# Minibinder variants against Shouchella 5-formyltetrahydrofolate cyclo-ligase

The target is 5-formyltetrahydrofolate cyclo-ligase from Shouchella.

Target sequence: MRSKQNIRNDVSKQLNMLPAHVYKQRSTRLADLLMQQDVWNQATTIALTVSRFPEVETAPLIAGALAENKKVVLPRINMKERTMAFFYITSTEELVENKYGLFEPKQEEACLVRPDELELIVVPGVAFTKAGKRLGLGGGFYDRFLPSCSGLTVALCFREQLFSDLPTEPHDVLIDKVISDDRVDAS

Starting binder: SMTEEELSKEIKEIAEDTKENSTDPDEVKLAELAYKQAKAGVEGNRKEAEEYLEKVFENYYFNEKFIERIREAFEKGEYNKVFALFLYEFFF

This is the structural model for those sequences.
Amino acid sequence: MRSKQNIRNDVSKQLNMLPAHVYKQRSTRLADLLMQQDVWNQATTIALTVSRFPEVETAPLIAGALAENKKVVLPRINMKERTMAFFYITSTEELVENKYGLFEPKQEEACLVRPDELELIVVPGVAFTKAGKRLGLGGGFYDRFLPSCSGLTVALCFREQLFSDLPTEPHDVLIDKVISDDRVDAS
Amino acid sequence: SMTEEELSKEIKEIAEDTKENSTDPDEVKLAELAYKQAKAGVEGNRKEAEEYLEKVFENYYFNEKFIERIREAFEKGEYNKVFALFLYEFFF
């Protein structure tokens, strides 16, 4: 069985070969595919992330959600506790750089959104299966968080991040819907 | 705002927690190397810090943009920030 790190390295290597504009175009295409779904259109409160390589870029989703007046919530993490909390934003200009150099929403109780209030959760990862298995970057943040949620989970993945199987733990939560892009440059 | 001493303490606690509680041996190895880099750098041993930094790059693949961020922070002497950047990139 391939190790988690071997898979992570392989995916990152393949995606790093893409020119930056191609990476951005494919991310935008995947965002458009999600925004056409009923699960997106029906959701009012949407949990997103500020994406990092090799994740599908979420800037188009954040922009689209804000333009549609959806309640966009983004995470703050506690690295020591391995926990996440989600906070409402009205503009990406509200994000602040923390002591680690990471952009996150301000920690304001009035903006805190409970896990059971999340209607659609866009879950990041390095690799996925069509059945909803997910390999994250590490740390297990979403694996600890998702059991508290009642909303629908969706993942966007590049073709290179899609596998027939993945080494996951037996109690890891399956992602409800995995959306991948078409073959590169087919359109 | 967090002092450098407070950040060093938090970094140490994160590294110890990762060693004790993580089920991912790649995460444990990354945290150990990145912490040794930060500790050596803060203690004034830049050559040792750089050796640990290069061990991370030898064992883990990152894209060029992230590598540039790491090297900029390291050149500025921001060794605890280097630790956090590696762990956040790997964790989240």

Every structure and outcome here reflects a computed view of the interface, not a laboratory measurement.

## 1. A84Y

Predicted affinity after A84Y stands about level with that of the starting binder, which remains the incumbent. A84, in the binder's fifth helix, rests against target Y100. Tyrosine keeps that contact and also reaches target M79, while binder Y88 loses its backbone hydrogen bond to target R52. The gain and loss may offset each other.

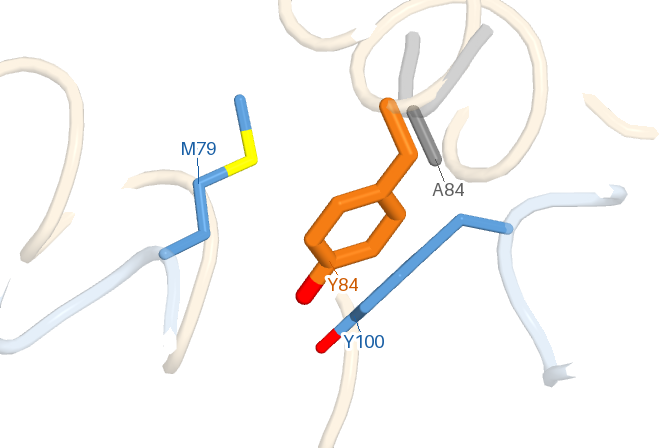
A84Y beside target M79 and Y100, with the old side chain gray, the new one orange and target residues blue. Each close-up shows one of several predicted models, with close polar atoms joined by dashes; the description keeps to bonds found in a majority of the models.

## 2. I14E/T18Y

If I14E/T18Y is introduced, binding is expected to weaken. In the incumbent's first helix, I14 lies against target M79 and K80, and T18 hydrogen-bonds to target R82. The candidate cannot be placed reliably, so its contacts are unknown. A charge beside methionine or a bulky ring replacing threonine could be unfavorable, but the effects cannot be separated.

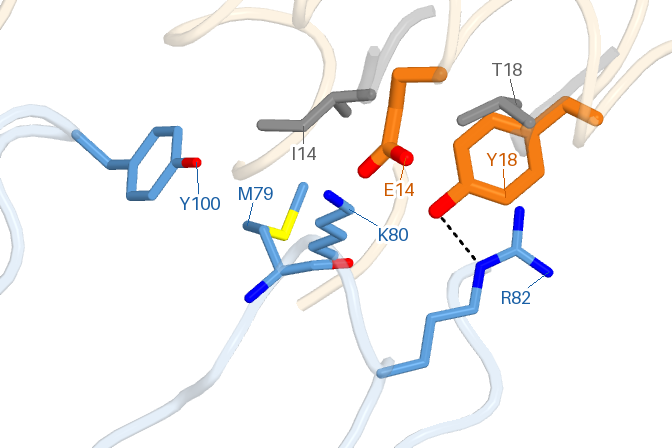
I14E/T18Y with target M79, K80, R82 and Y100.

## 3. F92Y

The swap here is F92Y, and predicted binding holds. The binder's last residue keeps its backbone hydrogen bond to target R52 and its packing against target R52 and I77, but leaves target P75. The retained aromatic ring probably does much the same job, with no evident benefit from the hydroxyl. The incumbent keeps F92.

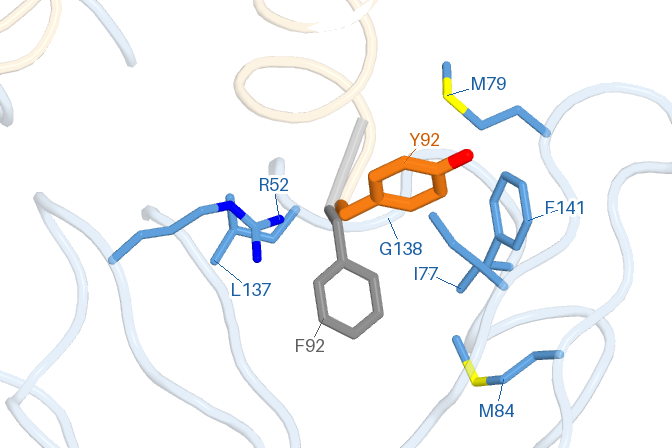
F92Y among target R52, I77, M79, M84, L137, G138 and F141.

## 4. D24P/Y60D

Under D24P/Y60D, modelled affinity drops sharply. Both positions sit in binder loops, where D24 forms a salt bridge with target R8 and Y60 leans on target Q5. The swaps remove the charge from one and the ring from the other, and proline also restricts the backbone. No dependable bound arrangement emerges, and either swap or both could be responsible.

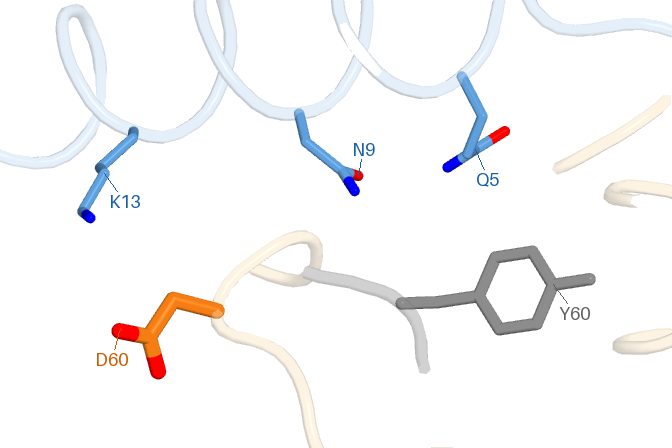
Y60D laid onto the incumbent's pose, near target Q5, N9 and K13.

## 5. F90K

Compared with the incumbent, F90K is predicted to be roughly equivalent. F90, at the end of the binder's fifth helix, contacts target R8, L137 and G138 and shares a backbone hydrogen bond with that glycine. Lysine only grazes target L137, G138 and G139, and binder F91 loses target F141. These thinner contacts do not explain the tolerance. F90 stays.

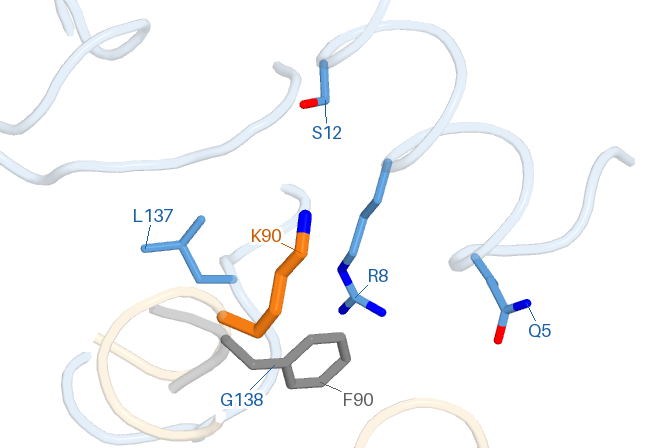
F90K with target Q5, R8, S12, L137 and G138.

## 6. D17F

The D17F candidate is predicted to bind about as well as the incumbent and is not kept. D17, in the binder's first helix, makes a salt bridge with target R82, whereas phenylalanine packs against the same arginine. Aromatic rings can sit favorably against arginine, so one kind of interaction may stand in for the other.

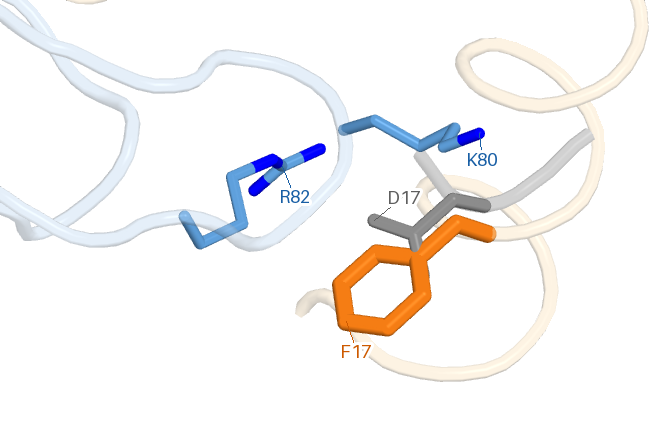
D17F beside target K80 and R82.

## 7. N63H

Computed affinity after N63H is about level with the incumbent's. Binder loop residue N63 touches target N16 and F53, while histidine retains only F53. Binder F92 also stops packing against target R52. The lost contacts appear to matter little here, but histidine offers no advantage, and N63 stays.

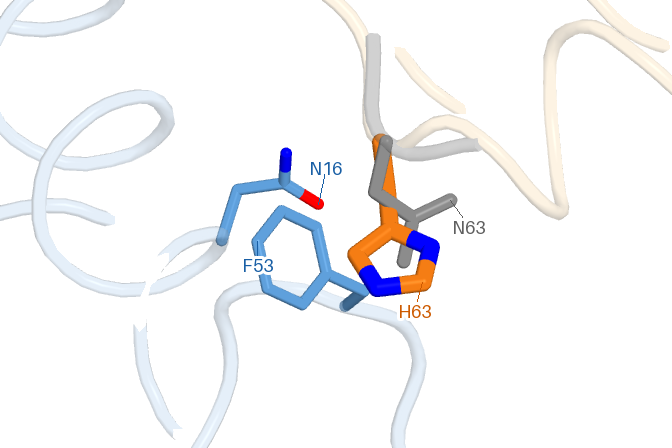
N63H with target N16 and F53.

## 8. L7Y/Y61H

With L7Y/Y61H introduced, binding is expected to stay about the same. In the binder's first helix, L7 rests on target Y100, whereas tyrosine merely brushes target K99 and Y100. At binder loop position 61, histidine preserves the backbone hydrogen bond to target N9 and the packing along target N9, S12 and K13, and hydrogen-bonds to target S12 instead of N16.

Elsewhere, binder N59 gains a backbone hydrogen bond to target N9, while the binder's C-terminal end sheds some contact with target R52 and L137. The changes may balance, and neither swap is carried forward.

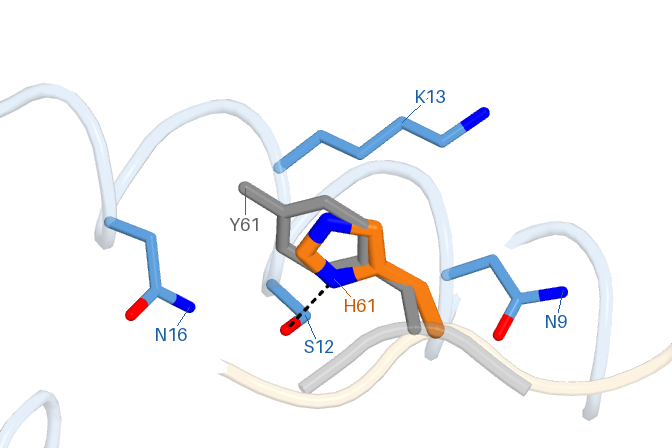
Y61H alongside target N9, S12, K13 and N16.

## 9. I14F

For I14F, predicted binding holds steady. The larger side chain stays on target M79 and trades target K80 for R82. Binder E10 loses its polar links to target K99 and Y100, while binder R69 gains a hydrogen bond to the target Y100 backbone. The site seems to accept another hydrophobic residue without rewarding its size, so I14 remains.

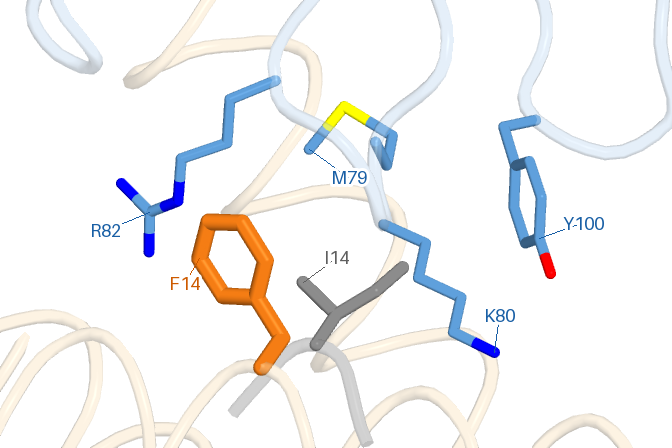
I14F among target M79, K80, R82 and Y100.

## 10. M2G/R69Y

Under M2G/R69Y, computed affinity hardly moves. Glycine removes the contact between M2, in the binder's opening loop, and target K99. In the fourth helix, R69 hydrogen-bonds to the backbone of target G101, which tyrosine only skims. Binder F92 also lets go of target R52, while binder N63 gains a hydrogen bond to the target F53 backbone. Neither original side chain looks essential, and the incumbent is unchanged.

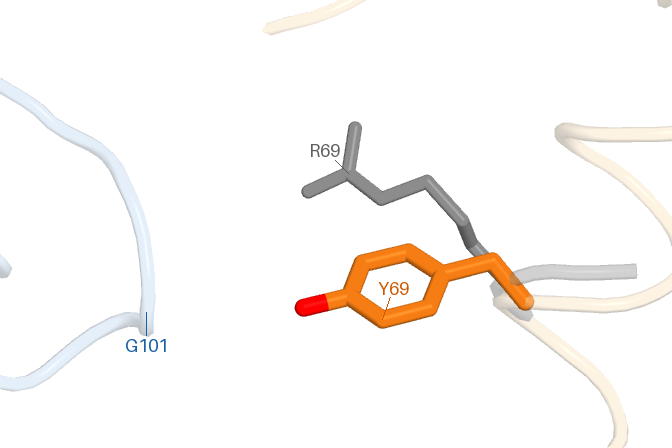
R69Y next to target G101.

## 11. F91A

Set against the incumbent, F91A gives better predicted binding and becomes the new incumbent. F91, in the binder's tail, lies against target M79, R82, G139 and F141. Alanine makes only glancing contact with target G139, and binder F92 loses its backbone hydrogen bond to target R52.

Lost contacts alone do not explain an improvement. One possibility is that the ring crowds the target's glycine-rich loop, and a small side chain lets the tail settle more comfortably.

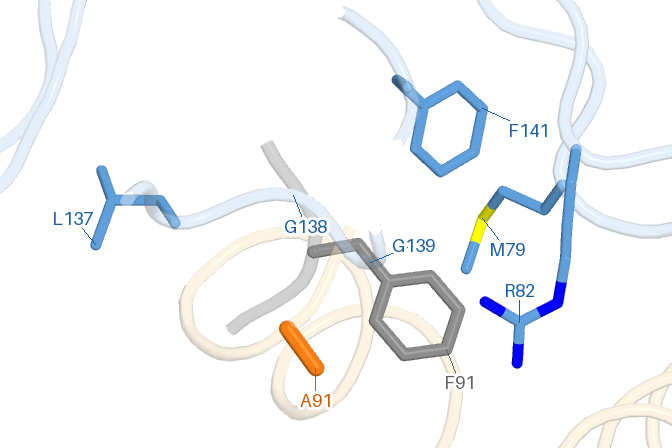
F91A with target M79, R82, L137, G138, G139 and F141.

## 12. D26E/A91I

Predicted affinity after D26E/A91I stands below the incumbent's. In the binder's second helix, the longer glutamate still touches target Q5 but lacks aspartate's hydrogen bond to its backbone. Isoleucine at binder position 91 restores packing against target G139 and F141. A penalty for bulk there would agree with F91A, although the lost hydrogen bond could also be responsible. D26 and A91 stay.

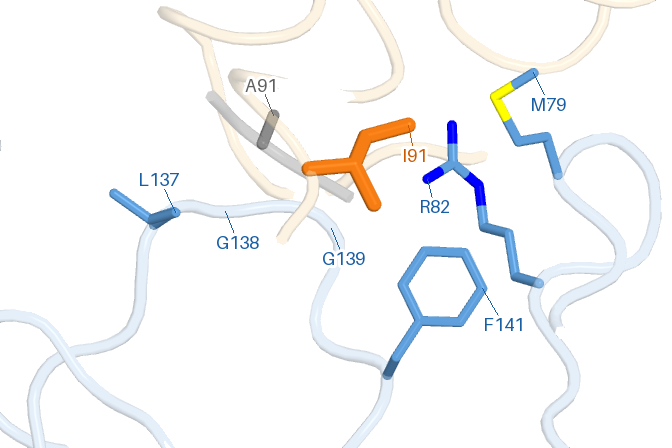
A91I with target M79, R82, L137, G138, G139 and F141.

## 13. E27Y

If E27Y is introduced, binding is predicted to improve greatly. E27, in the binder's second helix, forms a salt bridge with target R82, whereas tyrosine lies against target G138 and G139. Glycines leave their backbone accessible, so a flat ring plausibly suits this loop better than a carboxylate does.

Binder D26 loses its hydrogen bond to the target Q5 backbone, and binder N63 switches from packing against target F53 to hydrogen-bonding with its backbone. The incumbent now carries E27Y/F91A.

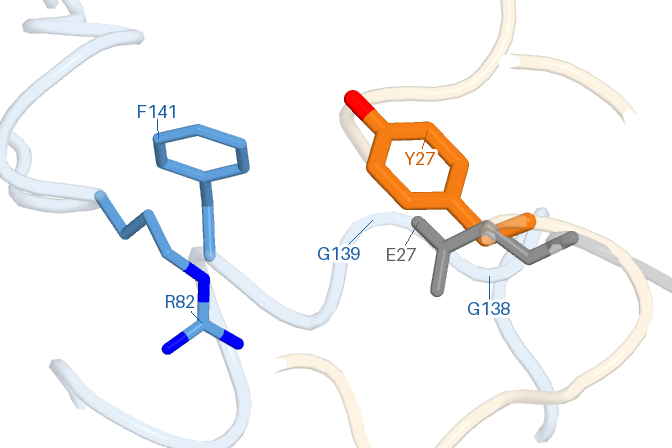
E27Y near target R82, G138, G139 and F141.

## 14. L85K

In the case of L85K, modelled binding worsens. L85, in the binder's fifth helix, meets target L102, while lysine makes only faint contact with target Y100 and G101. Among other shifts, binder N63 and R69 lose their hydrogen bonds to the target backbone, and binder F92 leaves target T49. Putting a charge into a hydrophobic leucine pairing is a likely cost, and L85 is retained.

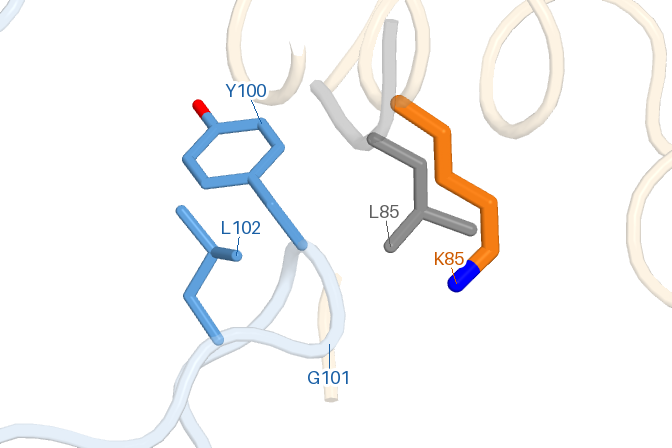
L85K beside target Y100, G101 and L102.

## 15. F92Y

Under F92Y, now in the E27Y/F91A background, predicted affinity stays about where it is. Here binder F92 nestles among target T49, P75, I77, M84, P124, F141 and Y142, with backbone hydrogen bonds to target R134 and L137. Tyrosine gives up target P75, M84, F141 and the L137 bond, and picks up target R52. This largely hydrophobic pocket appears to accept either ring, and F92 stays.

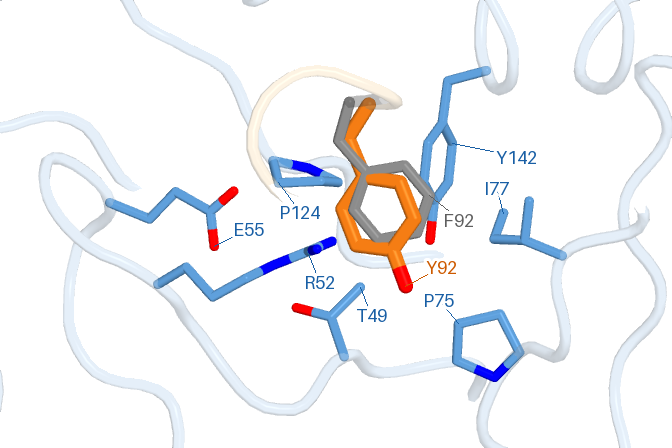
F92Y among target T49, R52, E55, P75, I77, P124 and Y142.

## 16. K81F/A84Y

Relative to the incumbent, K81F/A84Y is predicted to bind better, and both swaps are carried forward. These positions in the binder's fifth helix touch target Y100 before and after, and F81 also reaches target K99. Binder R69 moves its hydrogen bond from the backbone of target G101 to that of K99, while binder E10 trades its salt bridge with target K99 for packing against target K80.

The rings may enclose target Y100 more effectively. A84Y alone makes little difference in the starting binder, but the background has changed and K81F is never tested separately, so the credit belongs to the pair.

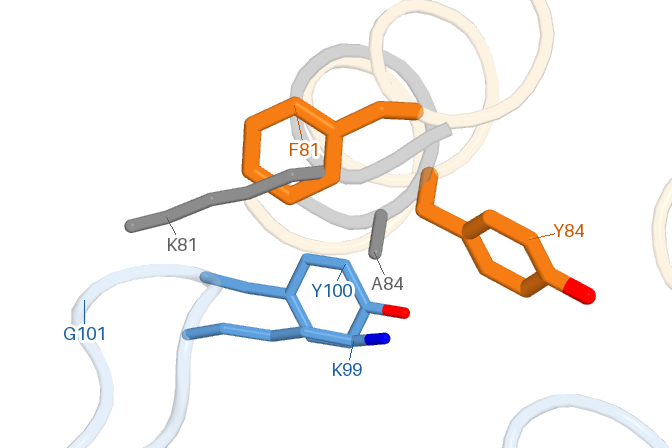
K81F/A84Y with target K99, Y100 and G101.

## 17. Y88R

Modelled affinity after Y88R stands roughly level with the incumbent's. Y88, in the binder's fifth helix, contacts target I77, M79, Y100 and L102. Arginine keeps all but M79, perhaps because its long side chain supplies similar packing. Elsewhere, binder D17 gains a salt bridge with target R82, and binder E89 loses a backbone hydrogen bond to target R52. Y88 stays.

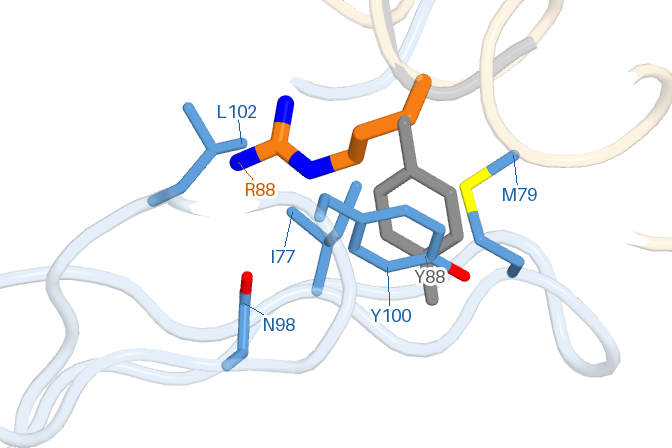
Y88R among target I77, M79, N98, Y100 and L102.

## 18. D24V/Y88N

The D24V/Y88N candidate is predicted to bind far worse, and no trustworthy complex is obtained. In the incumbent, D24 pairs with target R8 and touches target G138. Valine cannot form that salt bridge, and asparagine may be too short and polar to cover target I77, Y100 and L102 as tyrosine and arginine do. Both severe losses involve binder D24, which suggests that it matters, but each includes a second swap.

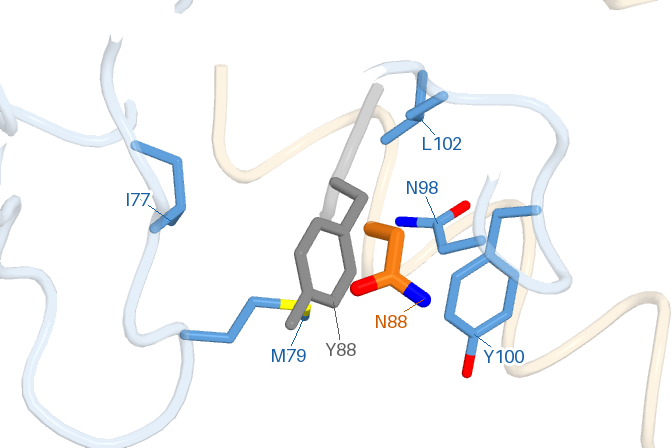
Y88N among target I77, M79, N98, Y100 and L102.

## The resulting design

The best design overall carries E27Y/K81F/A84Y/F91A and has a confidently modelled interface. It is predicted to bind far better than the starting binder.

Final sequence: SMTEEELSKEIKEIAEDTKENSTDPDYVKLAELAYKQAKAGVEGNRKEAEEYLEKVFENYYFNEKFIERIREAFEKGEYNFVFYLFLYEFAF

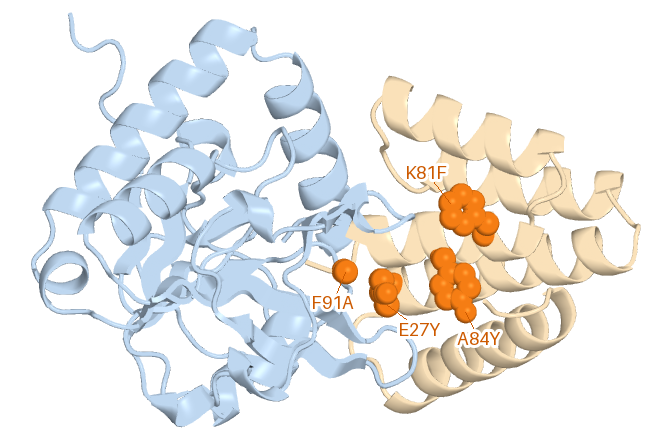
The whole final complex, with the target pale blue, the binder pale orange and side chains that differ from the start as orange spheres.

## What this target wants from a binder

The predictions most clearly favor tyrosine at binder position 27, against target G138 and G139, and a small residue, alanine, at position 91. Single swaps support both. They also favor the aromatic pair F81 and Y84 beside target Y100, and hydrophobic leucine over lysine at binder position 85. Binder position 88 accepts tyrosine or arginine across target I77, Y100 and L102, while position 92 accepts phenylalanine or tyrosine in the pocket around target I77 and Y142.

Along the target's N-terminal helix, the acidic binder residues D24 and D26 pair with target R8, and binder Y60 and Y61 supply ring packing. Binder I14 offers a hydrophobic contact to target M79. These are reasonable to preserve, though none is individually shown to be essential.

The predictions argue against phenylalanine at binder position 91, lysine at 85, and the pairs I14E/T18Y and D26E/A91I, and most strongly against D24P/Y60D and D24V/Y88N. Extra contact alone is a poor guide: beside the target's glycine-rich loop, predicted binding improves both when a ring is removed from binder position 91 and when one is added at 27.